Scientist: The starting design is a nanobody against a DUF3889 domain-containing protein from Bacillaceae, possibly just one domain of it.

Target: MNRILILLLLCLPAVLVQEQTQASAEAHVQSYEEYGRVAMKKTMEKYPGAQITDYLHVGKKTKGIISTETFKLVLKERGKTFEIFVYVEYNEKTKKVTNVTFKDA

Starting nanobody: QVQLVESGGGLVQAGGSLRLSCAASGRLNGRGISGWFRQAPGKEREFVAVVLSSDILPDYAHSVKGRFTISRDNAKNTVYLQMNSLKPEDTAVYYCAVIDFLPRGRLSQYWGQGTQVTVSS

Folding the sequences together gives this model.
């Protein structure tokens, strides 16, 4: 009787070990997040009839004090799906956006 | 899911004012994008005003700049469009839209049902 209860209590630590495999906290979007919001804002302005269905941060390139964040967006308009690239250029020291350009994928 | 409901539309004389409201039924985080768009009969939907989570940097269509003001009340989960000096050319269905940014780089974009604005001469 008591030894069965002890075995059940030992099984409870195995459940607690499962708690020790806690999932890592979800990492938030890094420094490009604000420029992604700028890309979305400018895309809504340029394509007011489209639904933005997905996006991908492609990468960052820096040349001197100018950095460019590149995003690929998936748009749907009138039943057609297409992709665009959005380039958000900013001054690396001030972090202020200096230009936003678009290219068809 | 978030639902957006526009209100404040109606019939107004040229030179008059209206304030549109867009209330969200669910919780939006404070880092989203809010905007107003409009569609006149026989025309494509056009951009009117867009603002990021802060009011520091709103953008306006050239045709409404100086007359329209977009603002947010985060406590009420509501976006406003103050429309002054209205013209017959402003006659359209006005839609609000919100992009909400989700974890892991995902997004959701919501549209309201629209509210009619009619400006008579």
């Amino acid at each position: 009787m008591n030894r069965i209860l002890i075995l059940l209590l030992l099984c409870l630590p195995a459940v607690l070990v499962q708690e020790q495999t806690q999932a890592s906290a979800e990492a938030h979007v890094q420094s490009y997040e604000e420029y992604g919001r700028v890309a979305m804002k400018k895309t809504m302005e340029k394509y007011p009839g489209a639904q933005i269905t997905d996006y991908l941060h492609v990468g960052k390139k820096t040349k001197g004090i100018i950095s460019t964040e590149t995003f690929k967006l998936v748009l749907k308009e009138r039943g057609k799906t297409f992709e665009i690239f959005v380039y958000v250029e900013y001054n690396e020291k001030t972090k202020k956006v200096t230009n936003v350009t678009f290219k068809d994928a | 899911q978030v639902q957006l409901v526009e209100s404040g539309g109606g019939l107004v004389q040229a030179g008059g004012s209206l304030r549109l409201s867009c209330a969200a039924s669910g919780r939006l985080n404070g880092r989203g994008i809010s905007g107003w768009f409009r569609q006149a009969p026989g025309k494509e939907r056009e951009f009117v005003a867009v603002v990021l989570s802060s009011d520091i940097l709103p953008d306006y269509a050239h045709s409404v700049k100086g007359r329209f003001t977009i603002s947010r009340d985060n406590a009420k989960n509501t976006v406003y469009l103050q429309m002054n000096s209205l013209k017959p050319e402003d006659t359209a269905v006005y839609y609000c839209a919100v992009i909400d940014f989700l974890p892991r780089g995902r997004l959701s974009q919501y549209w309201g049902q629209g509210t009619q604005v009619t400006v008579s001469s």

How does it sit?

Colleague: These structures and outcomes are all computed, with no experiment behind them. Numbering runs sequentially along each chain, without an antibody scheme.

The nanobody covers a target helix carrying R37, M40, K41, M44 and E45, plus the following loop and strand. Binder I33, I99 and F101 meet the helix around its methionines, while V50, L52 and D59 gather around target K41. From CDR3, L107 and Q109 reach the strand, between target Q51 and Y55. The framework contributes too, with binder F37 against target M44 and P48, and binder F47 against target E45.

Scientist: Each step mutates the binder and is compared with the best design so far, the incumbent. What does R31D do?

Colleague: It is predicted to boost binding greatly. In CDR1, R31 forms a salt bridge with target E33 but lies near the like charge of target R37. Aspartate pairs with R37 instead, although binder I33 loses its contact with that arginine. Turning repulsion into attraction probably explains the gain. R31D is carried forward.

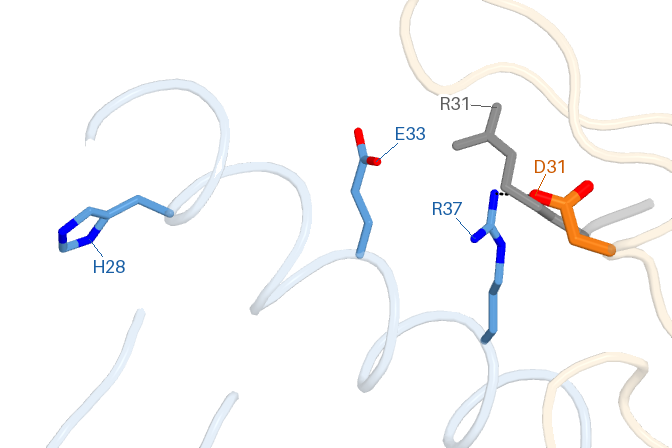
R31D with target H28, E33 and R37, the old side chain in gray, the new one in orange and target residues in blue. Here and below, any dashes link polar atoms that lie close in one sampled model; only those that persist from model to model count as bonds in the text.

Scientist: What about L52Y in CDR2?

Colleague: It ranks far worse, so leucine stays. L52 rests against target R37 and K41, whereas the tyrosine variant has no reliable placement on the target. Its bulk or its hydroxyl could be responsible, but there are no dependable contacts to judge from.

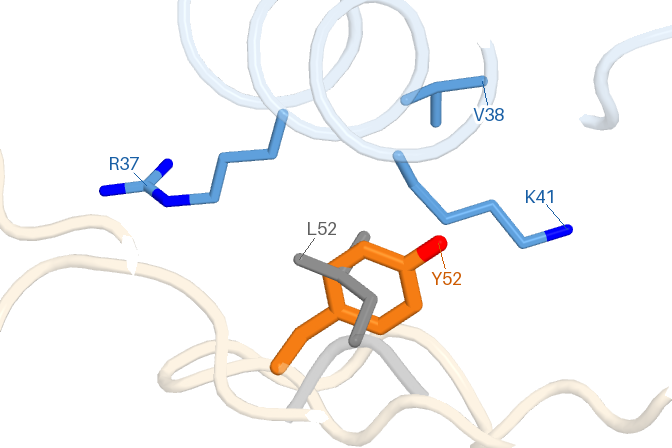
L52Y beside target R37, V38 and K41.

Scientist: And I99E in CDR3?

Colleague: That scores far below the incumbent and is dropped. I99 lies against target M44, and with glutamate the complex cannot be modelled with confidence. Burying a charge beside a methionine is likely to be costly.

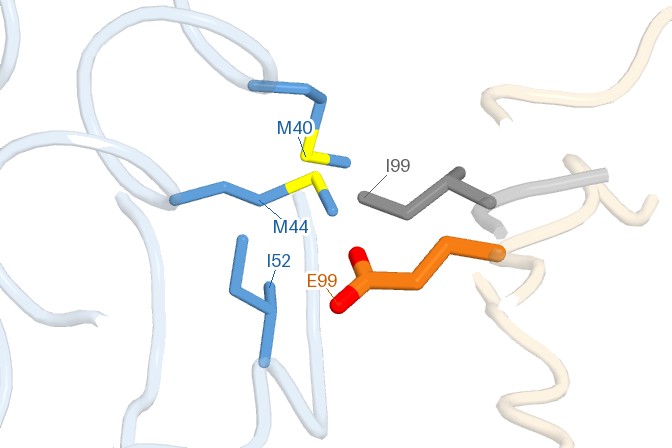
I99E near target M40, M44 and I52.

Scientist: How does I33L in CDR1 fare?

Colleague: It is far inferior by the score, so isoleucine remains. I33 touches target M40, K41 and M44. Leucine keeps the latter two but misses M40, and binder W111 loses its hydrogen bond to target Q51. These side chains are isomers, which suggests that shape matters here as well as hydrophobicity.

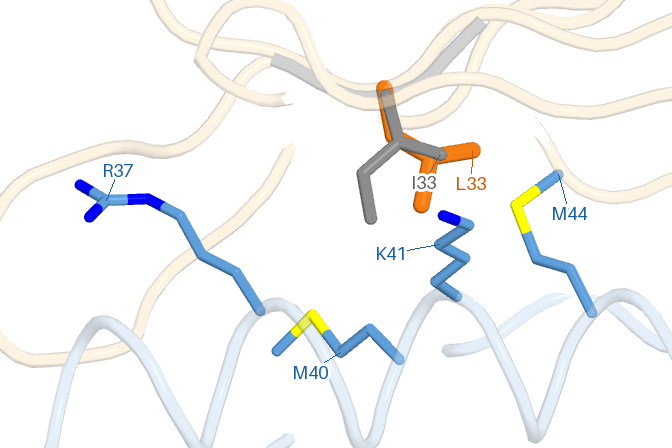
I33L among target R37, M40, K41 and M44.

Scientist: What happens with V50K in CDR2?

Colleague: It is predicted to be strongly deleterious and is discarded. The valine sits against target K41 and E45, while the lysine variant finds no convincing pose. Lysine might in principle pair with E45, but I suspect it is too long for this spot and too close to the positive K41.

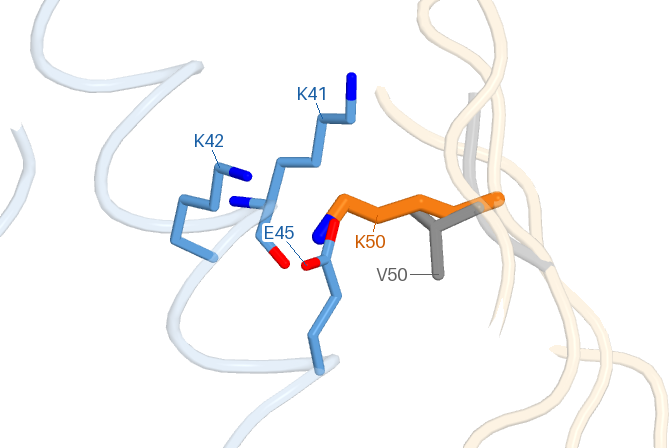
V50K laid onto the earlier design's pose, with target K41, K42 and E45.

Scientist: And F101Y in CDR3?

Colleague: It ranks far worse, so phenylalanine stays. Either ring lies against target R37 and M40. Elsewhere, binder L107 gains contact with target D54, but binder I33 loses target K41 and binder W111 loses its hydrogen bond to target Q51. The hydroxyl may nudge the whole interface, though the ring's own contacts don't explain the drop.

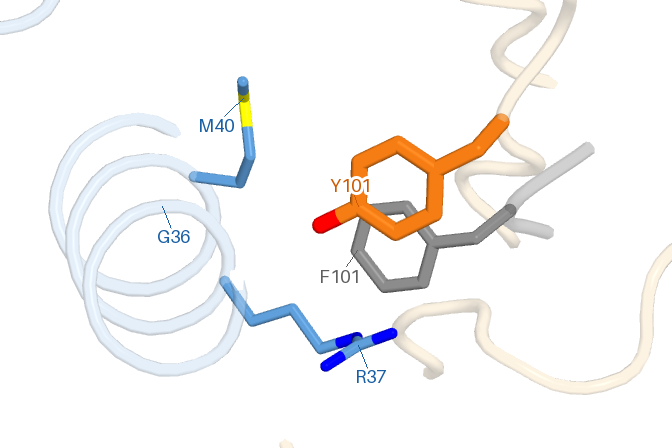
F101Y next to target G36, R37 and M40.

Scientist: What does L107S do in the same loop?

Colleague: It is predicted to be neutral, and the incumbent stands. Leucine contacts target M40, I52 and Y55, while serine only grazes M40. Apparently the leucine's packing adds little on balance.

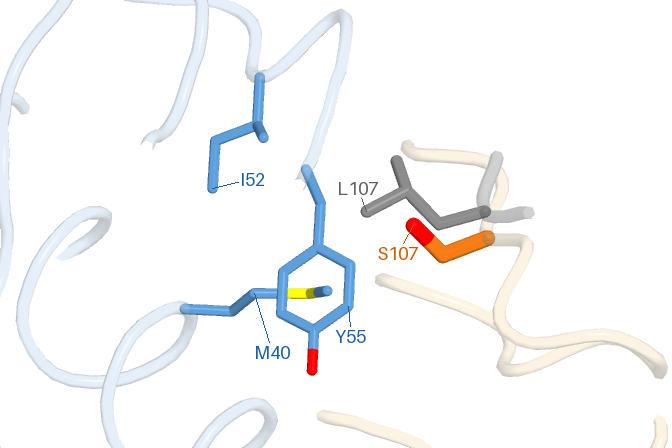
L107S with target M40, I52 and Y55.

Scientist: How about Q109M, also in CDR3?

Colleague: It scores above the incumbent and replaces it. Glutamine leans on target Q51, with a backbone hydrogen bond to it and another hydrogen bond to the backbone of target I52. Methionine gives up the bond to I52, keeps the Q51 interactions, and packs against target M44 and I52. Binder V50 loses contact with target E45. A flexible nonpolar chain seems to suit this space between helix and strand.

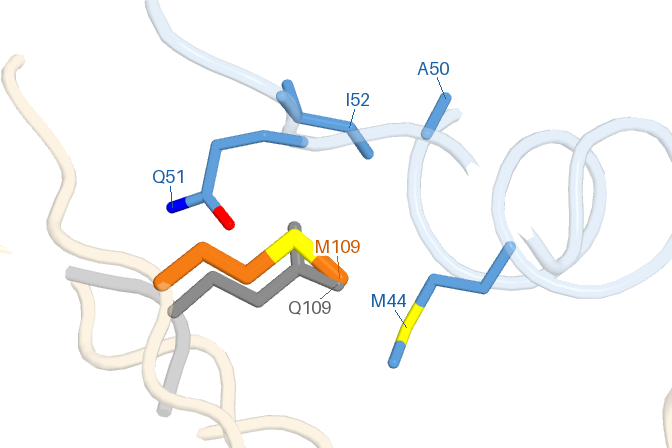
Q109M among target M44, A50, Q51 and I52.

Scientist: With R31D+Q109M in place, what does D59L do?

Colleague: It is predicted to diminish binding sharply and isn't kept. This CDR2 aspartate makes salt bridges with target K41 and K42, despite lying near the negative E45. Leucine still touches K41 and E45, and binder V50 gains target M44, but the bridges vanish. Their attraction appears to outweigh the repulsion from E45.

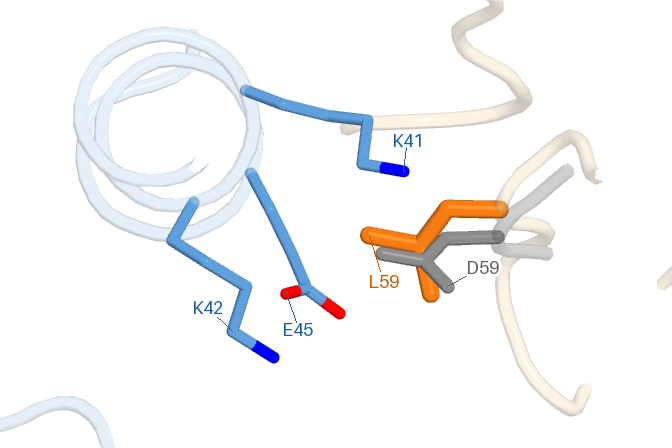
D59L facing target K41, K42 and E45.

Scientist: And I33Y?

Colleague: It scores far below the incumbent and is set aside. Isoleucine nestles against target M40, K41 and M44, but tyrosine leaves the binding arrangement uncertain. The ring may be too large to fit there.

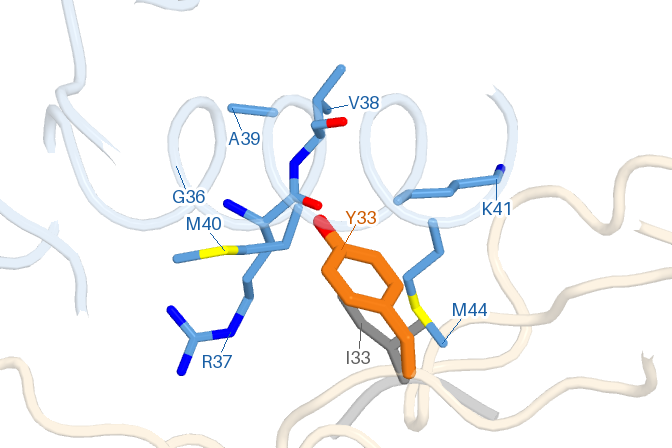
I33Y laid onto the earlier design's pose, with target G36, R37, V38, A39, M40, K41 and M44.

Scientist: What about its CDR1 neighbour, with S34A?

Colleague: It ranks about level, so serine stays. Neither side chain makes lasting contact with the target, which fits the lack of effect.

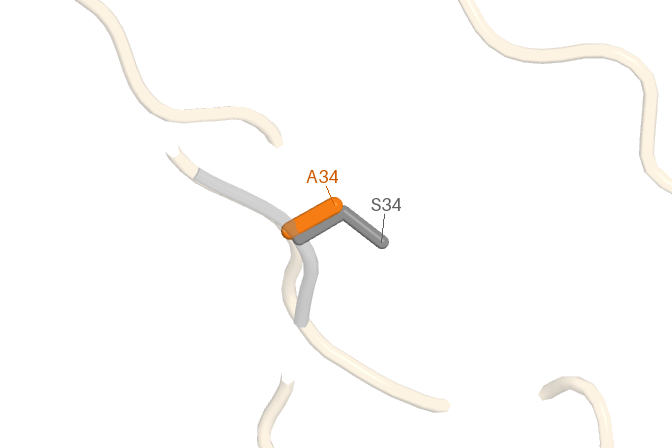
S34A, with no target residue close enough to draw.

Scientist: How does D59E compare?

Colleague: It is inferior by the score, and aspartate remains. Glutamate keeps the salt bridge to target K42 but loses the one to K41, and is still near target E45. Binder V50 regains contact with E45. Alongside the larger drop for leucine, this suggests that the position needs a negative charge at the right reach to engage both lysines.

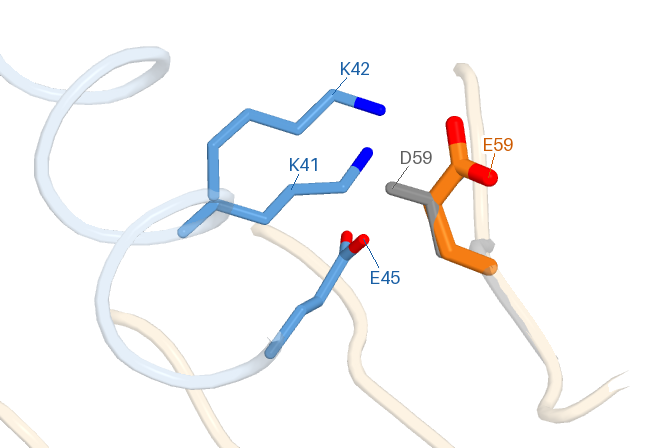
D59E facing target K41, K42 and E45.

Scientist: What comes of L107F?

Colleague: It is predicted to be beneficial and joins the incumbent. Phenylalanine keeps leucine's contacts with target M40, I52 and Y55 and extends to T53 and D54. Binder R45, V50 and I99 also pick up target G49, E45 and M40 respectively, while binder D59 loses its packing against target K41 but keeps the salt bridge. Since serine and leucine score alike, the benefit may require a side chain broad enough to spread along the strand.

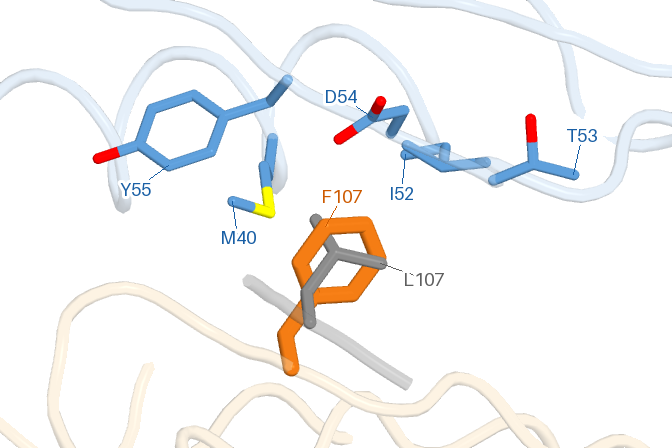
L107F against target M40, I52, T53, D54 and Y55.

Scientist: On that R31D+L107F+Q109M background, what does L52F do?

Colleague: It scores about the same, so leucine is retained. Here leucine touches only target R37, and phenylalanine adds V38 and K41 to no clear advantage. A ring is tolerated, then, which points toward the hydroxyl as tyrosine's problem, although that comparison involves a different background.

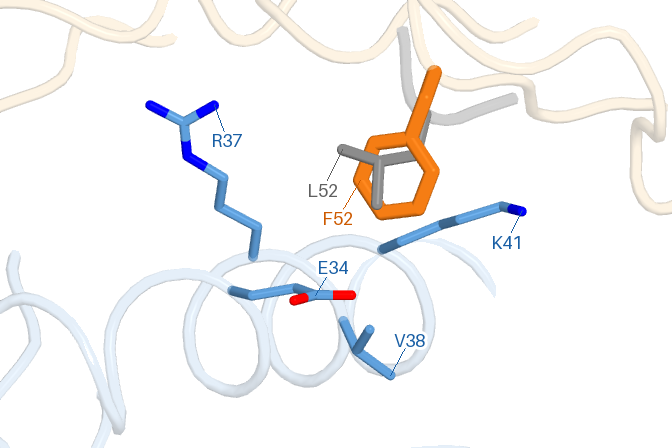
L52F beside target E34, R37, V38 and K41.

Scientist: And D55Q in CDR2?

Colleague: It is predicted to be neutral and isn't adopted. In the incumbent, binder D55 forms a salt bridge with target K41, whereas glutamine merely brushes V38 and K41. That bridge seems dispensable, perhaps because binder D59 already pairs with the lysine.

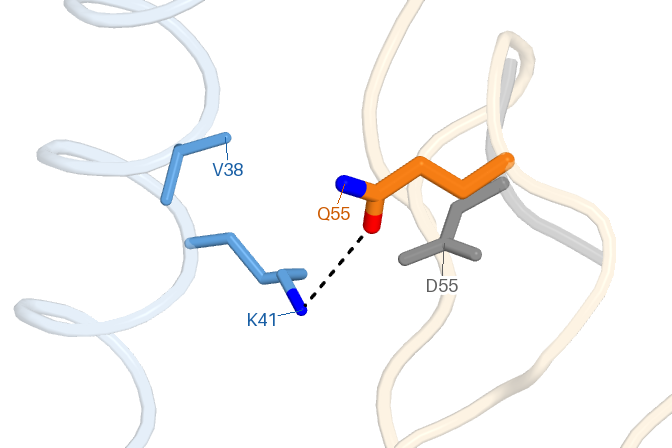
D55Q near target V38 and K41.

Scientist: What about V51I in that loop?

Colleague: It ranks alongside the incumbent, which stays. Neither valine nor isoleucine consistently engages the target, so the extra carbon probably changes little at the interface.

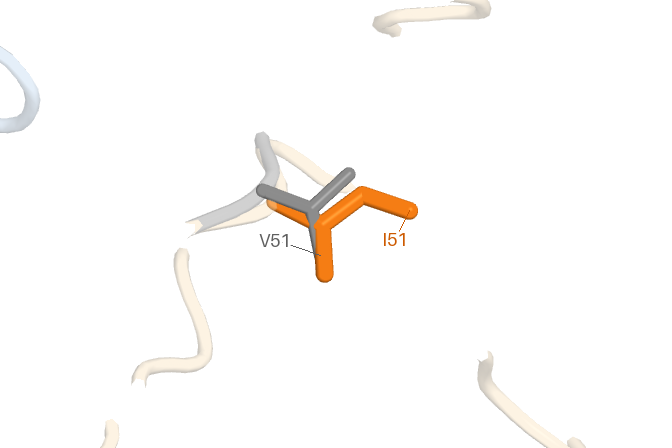
V51I, with no target residue near enough to show.

Scientist: What does I33Y do now that L107F is present?

Colleague: It ranks far worse here too and is dropped. This time there is a pose to read. Tyrosine hydrogen-bonds to the backbone of target R37 and lies against R37 and K41, but loses isoleucine's contacts with M40 and M44. Binder D59 regains packing on target K41, while binder L52 loses target R37 and binder D55 loses its salt bridge. As with leucine, the loss of M40 suggests that isoleucine's fit to the methionines matters.

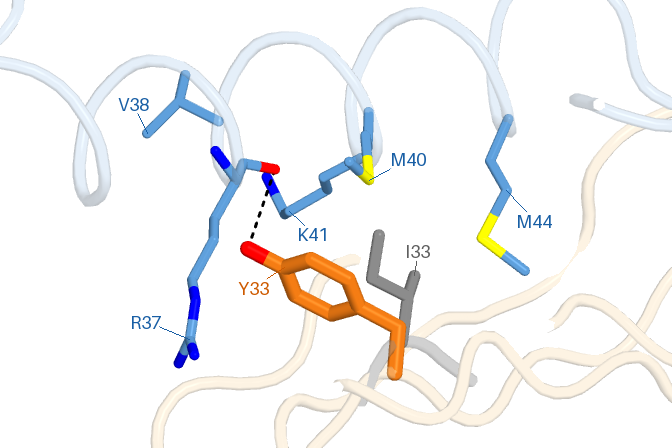
I33Y among target R37, V38, M40, K41 and M44.

Scientist: Which design is best overall?

Colleague: R31D+L107F+Q109M, which ranks far better than the start and has a confidently predicted interface.

Final nanobody: QVQLVESGGGLVQAGGSLRLSCAASGRLNGDGISGWFRQAPGKEREFVAVVLSSDILPDYAHSVKGRFTISRDNAKNTVYLQMNSLKPEDTAVYYCAVIDFLPRGRFSMYWGQGTQVTVSS

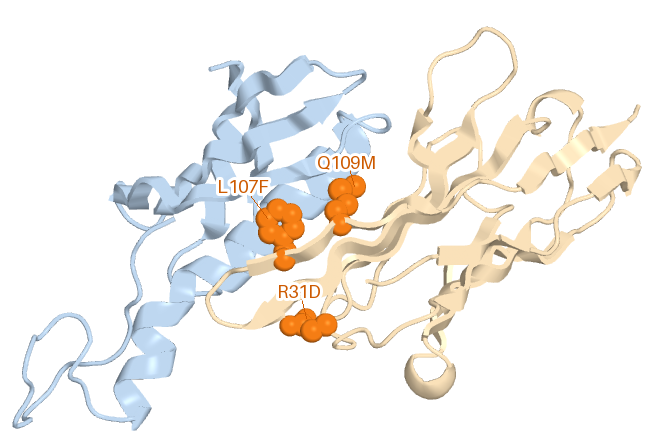
The whole final complex, with the target pale blue, the binder pale orange and side chains that differ from the start as orange spheres.

Scientist: So what does this target want from a binder?

Colleague: The predictions favor well-fitted nonpolar side chains around target M40 and M44. On the binder, that means isoleucine at 33 and 99, phenylalanine at 101, and a small valine at 50 beside target K41. Where the helix meets the strand, they favor methionine at binder position 109 and phenylalanine at 107. Binder framework residues F37, R45, F47 and W111 complete the contact surface, though their importance is untested.

The helix's positive charges call for aspartates, at binder position 31 for target R37 and at 59 for target K41 and K42. Binder positions 34, 51 and 55 tolerate the substitutions tried, and 52 accepts leucine or phenylalanine.

The predictions argue against arginine at binder position 31, lysine at 50, glutamate at 99, and tyrosine at 33, 52 or 101. Even conservative swaps such as I33L and D59E are disfavored, so shape and reach appear to count as much as chemical class.